Side-chain replacements in a minibinder against mitochondrial fission process protein 1

The starting design is a helical minibinder of 93 residues: PIEFVFLALQAAIFLIAALRMRRRRAGDGGEGEELSEELEAAERAVRDLRESAESRMEDRGMSPEQIEMAKAITDVEIAVVDLFLEEEEEEEQ

Its target is mitochondrial fission process protein 1 from Neoptera, possibly a single domain of it: MSEGGEDVDIFRNTPVRYLGYANEVGEAFRSVIDKKLVWASYGIASLYVLADTMCKAATVWKSEDQNNRNKAAIKVGADVLLWQSFASVIIPGFTINRICAGTKYMLKRSRLSKLSSPITVAVGLASIPLIIHPIDRSVDHAMDLAIRPLIKDL

Predicted starting complex, target first:
Amino acid sequence: MSEGGEDVDIFRNTPVRYLGYANEVGEAFRSVIDKKLVWASYGIASLYVLADTMCKAATVWKSEDQNNRNKAAIKVGADVLLWQSFASVIIPGFTINRICAGTKYMLKRSRLSKLSSPITVAVGLASIPLIIHPIDRSVDHAMDLAIRPLIKDL
Amino acid sequence: PIEFVFLALQAAIFLIAALRMRRRRAGDGGEGEELSEELEAAERAVRDLRESAESRMEDRGMSPEQIEMAKAITDVEIAVVDLFLEEEEEEEQ
């Protein structure tokens, strides 16, 4: 549904979300690129997380009264930072890493062993659109149960 | 869909990295020349994908701030990949 445009989270609910998946793409390419570059892709994803955090914290800071603006910005920043770190970087990176490792293992034992690297890259890349929404929902749920009540008490 | 344009763009950037590494191993032979042609094609694809992404973001009605953020993230990704490839080329010489 596109009707909640005013509530649309650019970094979560728009195509920009896929730019936060640099480390997942790096993990998909792990078998064909230097591992230092895979680690650099996590740095790129971390910059995405920081950009989202700063944009949202600054927006709240600008929109609140002087008495509450710092506290509101910290609450929003903590929520965004934690959500993006797990939903964009940690959990998807681990998931793609495991999918690619399993794919390569199975291909090495099969008739397709000569194609194990390009097929593994393709499987990793194809997995990204499939995992993005389940992970986002799971992280939101976990944070609603454990973290967001604590942020509310600040 | 624009989501796949962004994914394709990121994949093309990393494909360029993989091709540059493979070309260095191949040396100056005929395989190296073929990889150079593939690398040029991948670089053209990145430019085309960036233009397509910008056009699709505008068609979706994304704000200028959203569009500039997406372009900046892409610029940083390309710059990081380029820096790492230049570092590896220098270390091997």

All structures and binding outcomes here come from computation, not measurement. The binder's first helix lies along a largely hydrophobic stretch of the target, with Phe6 against target Pro15 and Leu19, Leu7 against target Tyr18, Ile128 and Pro129, and Phe14 near target Val25 and Phe29. Among them, binder Gln10 hydrogen-bonds to the target's backbone. The third helix runs from target Ile10 past Tyr48 and Ile44 to Asp34. Each mutant is made from the best design so far, called the incumbent, and compared with it.

1. Is the Met69Phe mutant predicted to bind more tightly or more loosely than the starting design? Neither; it is about the same. In the third helix, Met69 touches target Phe11, while phenylalanine also reaches Val16, Tyr48 and Ala51. Binder Ile73 loses target Tyr48, however, so the ring may partly be taking over a neighbour's role. The starting design remains the incumbent.

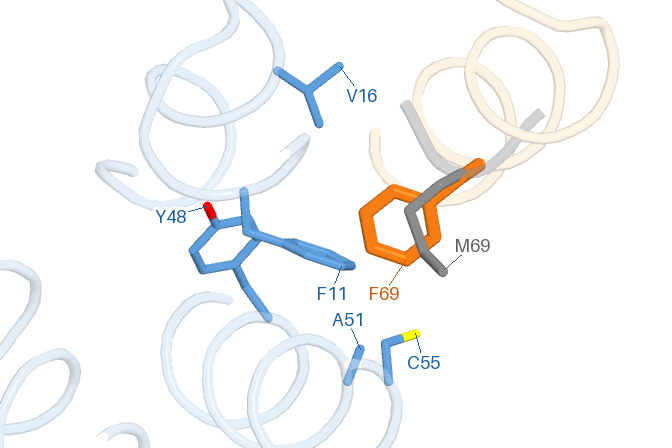
Met69Phe is shown with the old side chain gray, the new one orange, and target Phe11, Val16, Tyr48, Ala51 and Cys55 blue. In every panel, a dashed line is a polar contact in that particular model; the text counts only contacts that most of the models share.

2. Is the Glu88Asp mutant expected to be worse at binding? No, it is roughly equivalent. Glu88, in the third helix, rests against target Asp34, bringing like charges together. The shorter aspartate gives up that contact but keeps its charge nearby, so any repulsion probably persists. Glu88 stays.

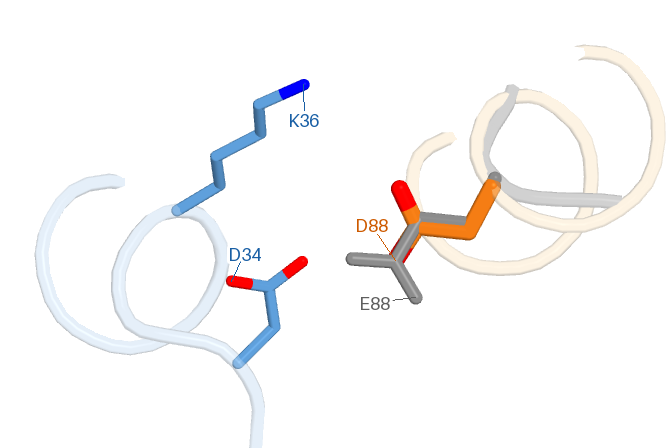
Glu88Asp is shown beside target Asp34 and Lys36.

3. What does Ala18Leu do to the modelled strength of the complex? Nothing notable. Ala18, in the first helix, meets target Val32, and leucine extends to Ile33 as well. Binder Met21 loses Ile33 and binder Leu15 loses target Phe29, which may cancel the gain. The replacement is not kept.

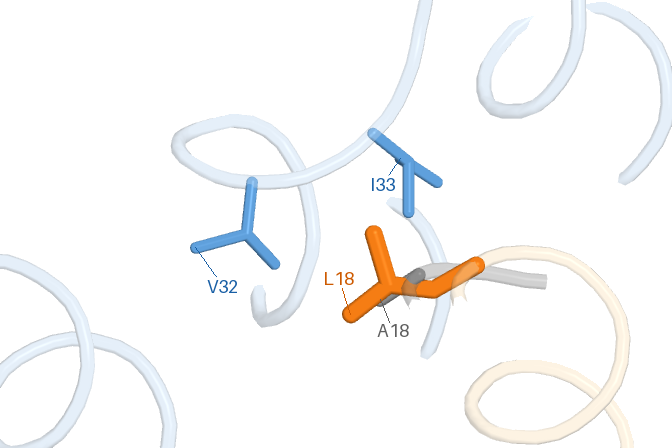
Ala18Leu is shown with target Val32 and Ile33.

4. Does Phe6Ser with Phe14Thr enhance predicted affinity, reduce it, or leave it alone? It reduces it greatly. In the first helix, Phe6 covers target Pro15 and Leu19, and Phe14 sits among target Val25, Gly26, Phe29, Ile33 and Ser41. With small polar side chains here, the binder cannot be placed reliably. Lost hydrophobic burial is the likely cause, though neither replacement can be blamed alone. Both phenylalanines stay.

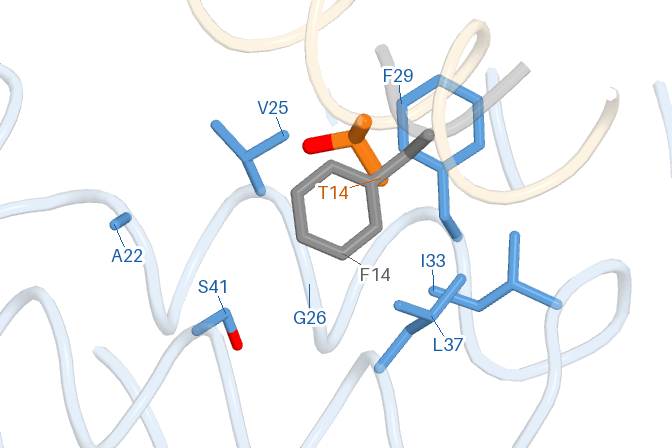
Phe14Thr is shown among target Val25, Gly26, Phe29, Ile33 and Ser41.

5. Does Gln10His with Glu88Val help predicted binding, hurt it, or do neither? It helps. Gln10 hydrogen-bonds to the backbone of target Tyr18 and Ala22; histidine bonds to that of Tyr18 and Leu19 and lies against Leu19, Ala22 and Val25. Val88 still touches target Asp34 but carries no charge, and binder Glu87 gains a salt bridge to target Lys36. The ring's fit, the relief of repulsion, or both may be responsible. This mutant becomes the incumbent.

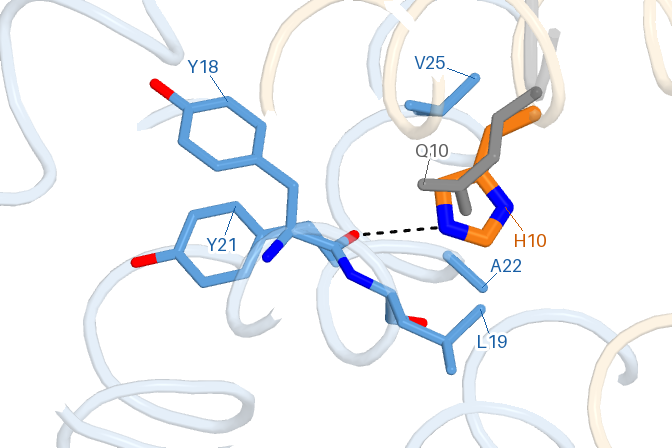
Gln10His is shown with target Tyr18, Leu19, Tyr21, Ala22 and Val25.

6. Relative to the incumbent, is the Glu77Leu mutant modelled as a tighter or a looser binder? Looser. Either side chain at this third-helix position touches target Ile44, so leucine finds no new partner. Elsewhere, binder His10 loses its hydrogen bond to target Tyr18, and binder Glu87 its salt bridge to target Lys36, suggesting that the cost is indirect. Glu77 stays.

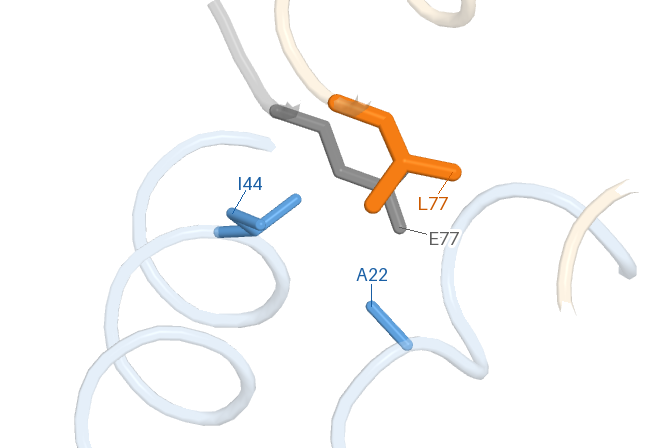
Glu77Leu is shown near target Ala22 and Ile44.

7. Is the Glu3Phe mutant predicted to be worse at binding? Yes, far worse. Glu3, in the loop before the first helix, lies against target Pro15 and Tyr18. Those look like good partners for an aromatic ring, yet the mutant has no dependable binding mode, leaving no contacts to explain the loss. The incumbent stands.

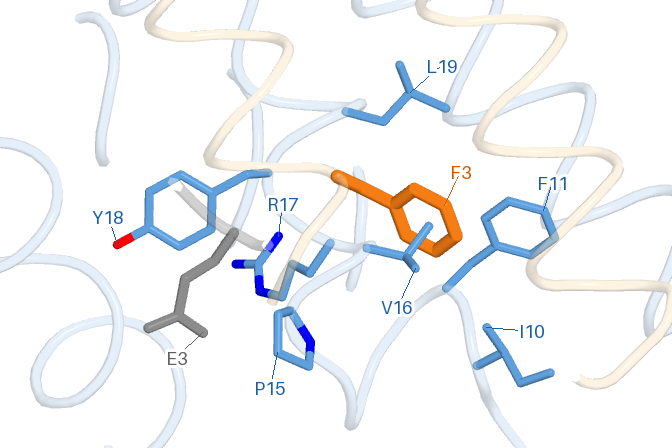
Glu3Phe is laid onto the earlier design's pose, near target Pro15, Val16, Arg17, Tyr18 and Leu19.

8. What does Phe6Tyr do to the computed strength of the complex? Little or nothing. In the incumbent, Phe6 meets target Val16, Tyr18 and Leu19. Tyrosine lets go of Val16 but holds the others, so the shared ring probably does the work, with no evident benefit from the hydroxyl. Phe6 is retained.

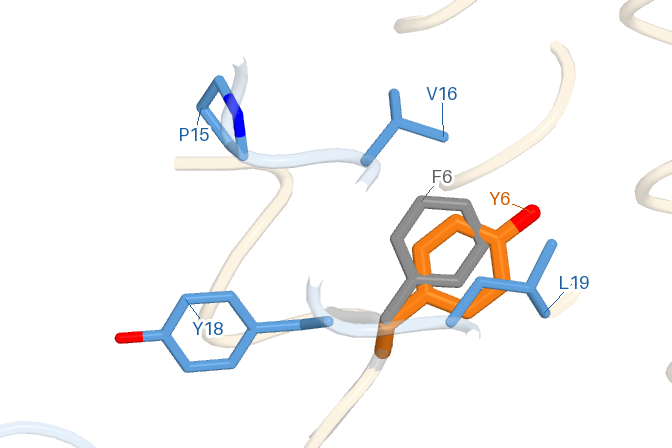
Phe6Tyr is shown with target Pro15, Val16, Tyr18 and Leu19.

9. Is Leu7Tyr with Ala17Tyr predicted to be affinity-enhancing, affinity-reducing or neutral? Strongly affinity-reducing. Both positions lie in the first helix. Tyr7 keeps leucine's contacts with target Ile128 and Pro129 but trades Tyr18 for Leu125, hydrogen-bonding to its backbone. Ala17 only grazes target Leu37, whereas Tyr17 meets Ile33, Asp34 and Leu37. These apparently richer contacts do not explain the outcome. Neither replacement is kept.

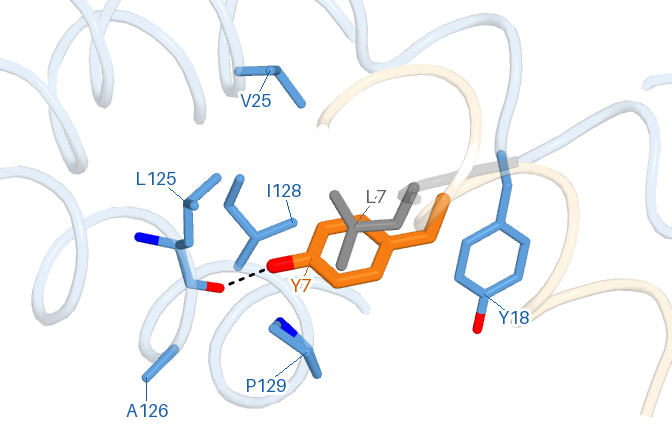
Leu7Tyr is shown among target Tyr18, Leu125, Ile128 and Pro129.

10. Is Arg60Glu helpful, harmful or neutral for modelled binding? Neutral. Arg60 reaches from the second helix to target Pro15, while glutamate makes no lasting contact with the target. Since even a charge reversal is tolerated, this position seems to contribute little. Arg60 stays.

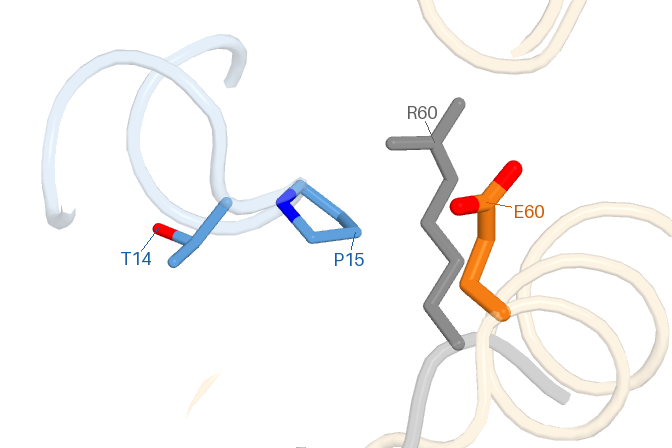
Arg60Glu is shown beside target Thr14 and Pro15.

11. Is the Gln66His mutant expected to bind more tightly or more loosely than the incumbent? More tightly. Near the start of the third helix, Gln66 only brushes target Ile10, whereas histidine settles against it. A flat ring may cover this hydrophobic loop residue better than a flexible amide, although contacts elsewhere also change. His66 is carried forward in the new incumbent.

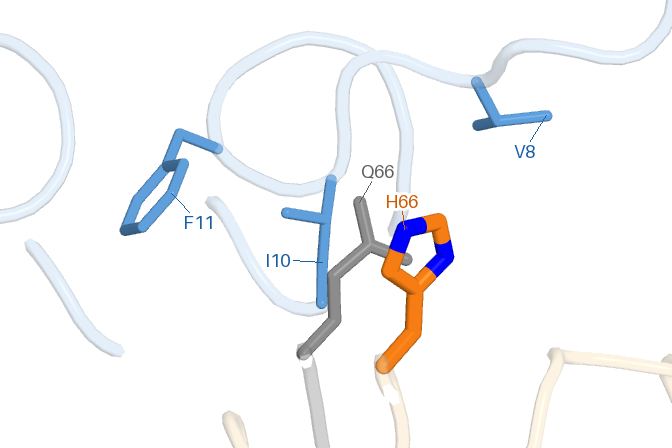
Gln66His is shown with target Val8, Ile10 and Phe11.

12. Is the mutant with Glu3Ile and Leu7Phe computed to bind worse? Yes, much worse. Glu3 touches target Pro15 and Tyr18, and Leu7 fits between target Tyr18, Ile128 and Pro129, but the mutant's placement is too uncertain to assign contacts. The result echoes Glu3Phe and the mutant containing Leu7Tyr, so a hydrophobic residue at position 3, bulk at position 7, or both could be responsible. Both replacements are dropped.

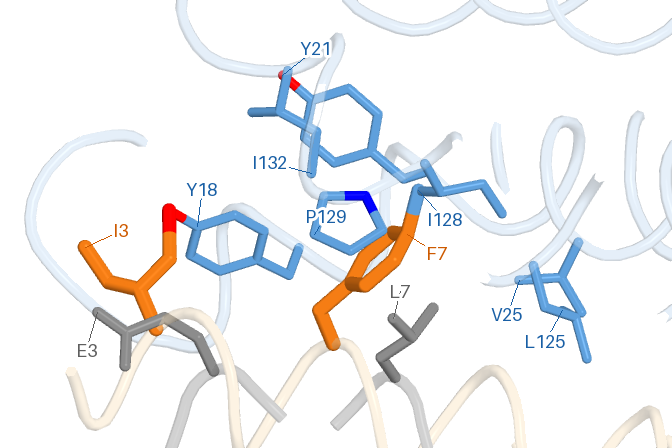
Leu7Phe and Glu3Ile are shown with target Tyr18, Tyr21, Leu125, Ile128 and Pro129.

13. What do His10Ala and Ala11Ile together do to the predicted strength of the complex? They weaken it sharply. Alanine loses histidine's hydrogen bond to the backbone of target Tyr18 and its contacts with Leu19 and Ala22, scarcely reaching Val25. Next door, Ile11 adds target Val25 to the existing Phe29 and Leu125 contacts. Losing histidine is the plausible cause, but the effects are not separated. The incumbent is unchanged.

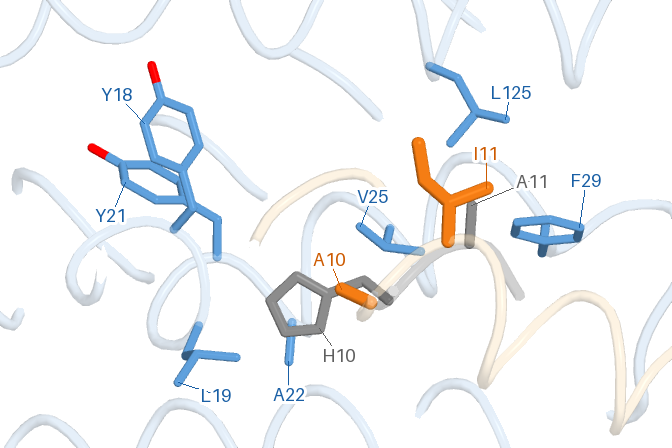
His10Ala and Ala11Ile are shown with target Tyr18, Leu19, Ala22, Val25, Phe29 and Leu125.

14. Does Ile2Ala enhance computed affinity, reduce it, or leave it alone? It enhances it. Ile2, in the opening loop, leans on target Pro15, which alanine hardly reaches. Binder Val5 now meets Pro15, binder Phe4 gains target Tyr18, and binder Glu3 moves from Pro15 and Tyr18 to target Thr14. The smaller side chain may let its neighbours settle more favorably. This mutant becomes the incumbent.

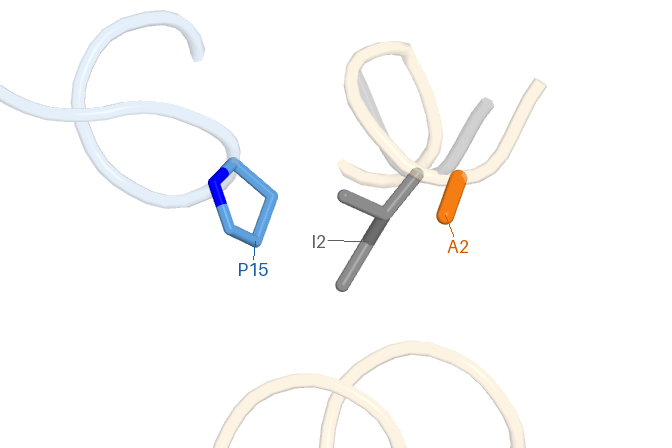
Ile2Ala is shown beside target Pro15.

15. Does Met21Gln help or hurt predicted binding? Neither. Late in the first helix, Met21 lies against target Ile33 and Asp34. Glutamine keeps Ile33 and hydrogen-bonds to the backbone of Asp34, a gain that may only repay the cost of taking its amide out of water. Met21 stays.

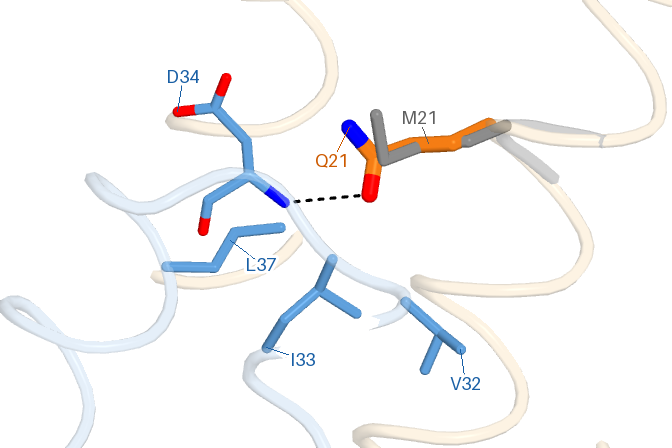
Met21Gln is shown with target Val32, Ile33, Asp34 and Leu37.

16. Is the Glu77Tyr mutant modelled as a tighter or a looser binder than the incumbent? Far looser. Tyrosine keeps glutamate's contact with target Ile44 and adds Leu19, but the binder shifts on the target. Binder Glu3, Phe4 and Val5 lose the contacts they gained with Ile2Ala. As with leucine, a more hydrophobic side chain here seems to disturb the interface elsewhere. Glu77 is retained.

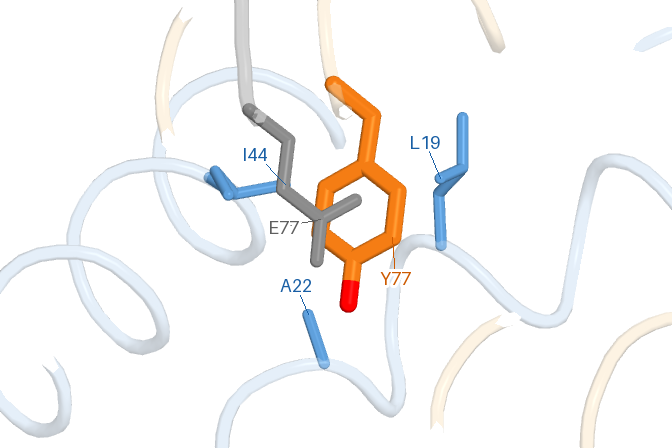
Glu77Tyr is shown with target Leu19, Ala22 and Ile44.

17. Is the His10Met mutant expected to be worse at binding? Yes, by a wide margin. His10 hydrogen-bonds to the backbone of target Tyr18 and Leu19 while resting against Leu19, Ala22 and Val25. With methionine, no trustworthy arrangement of the complex emerges. Its side chain cannot donate a hydrogen bond, as glutamine and histidine can, which suggests that hydrophobic bulk alone is not enough here. His10 stays.

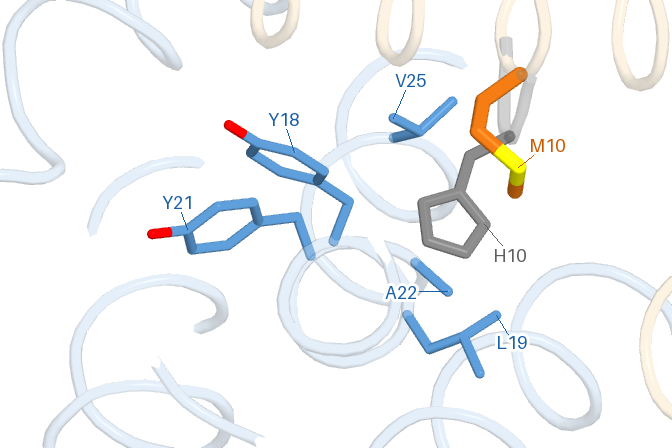
His10Met is shown with target Tyr18, Leu19, Tyr21, Ala22 and Val25.

The best design overall is mutant 14, which carries Ile2Ala, Gln10His, Gln66His and Glu88Val. It is predicted to bind far better than the starting design, and its interface is modelled with confidence. Its sequence is: PAEFVFLALHAAIFLIAALRMRRRRAGDGGEGEELSEELEAAERAVRDLRESAESRMEDRGMSPEHIEMAKAITDVEIAVVDLFLEEVEEEEQ

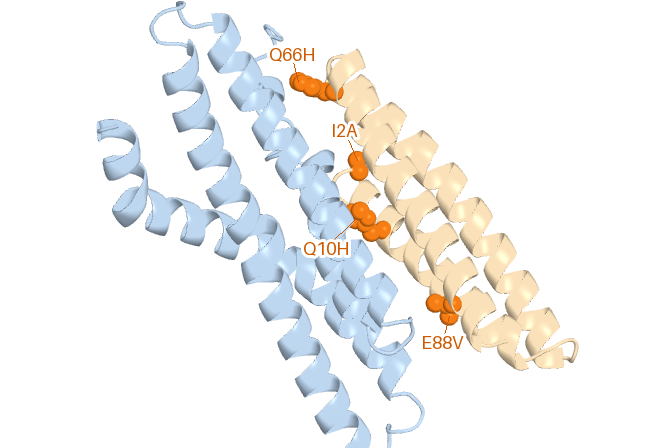
The whole final complex is shown with the target pale blue, the binder pale orange, and side chains that differ from the start as orange spheres.

The predictions favor a binder whose first helix presents a hydrophobic face around a hydrogen-bond donor. That donor is position 10, where histidine reaches the backbone of target Tyr18 and Leu19. Around it, they favor an aromatic ring at position 6, leucine at position 7 against target Tyr18, Ile128 and Pro129, and phenylalanine at position 14 against target Val25 and Phe29, although the evidence for positions 7 and 14 comes only from paired replacements.

In the binder's opening loop, the predictions favor a small residue at position 2 and glutamate at position 3. Along the third helix, they favor histidine at 66 against target Ile10, glutamate at 77 beside target Ile44, and possibly an uncharged residue at 88 next to target Asp34. They disfavor hydrophobic replacements at binder positions 3 and 77, removing the donor at 10, shrinking 6 and 14 together, and probably an aromatic ring at 7. Extra bulk at 18 or 69 adds local contacts but no predicted affinity.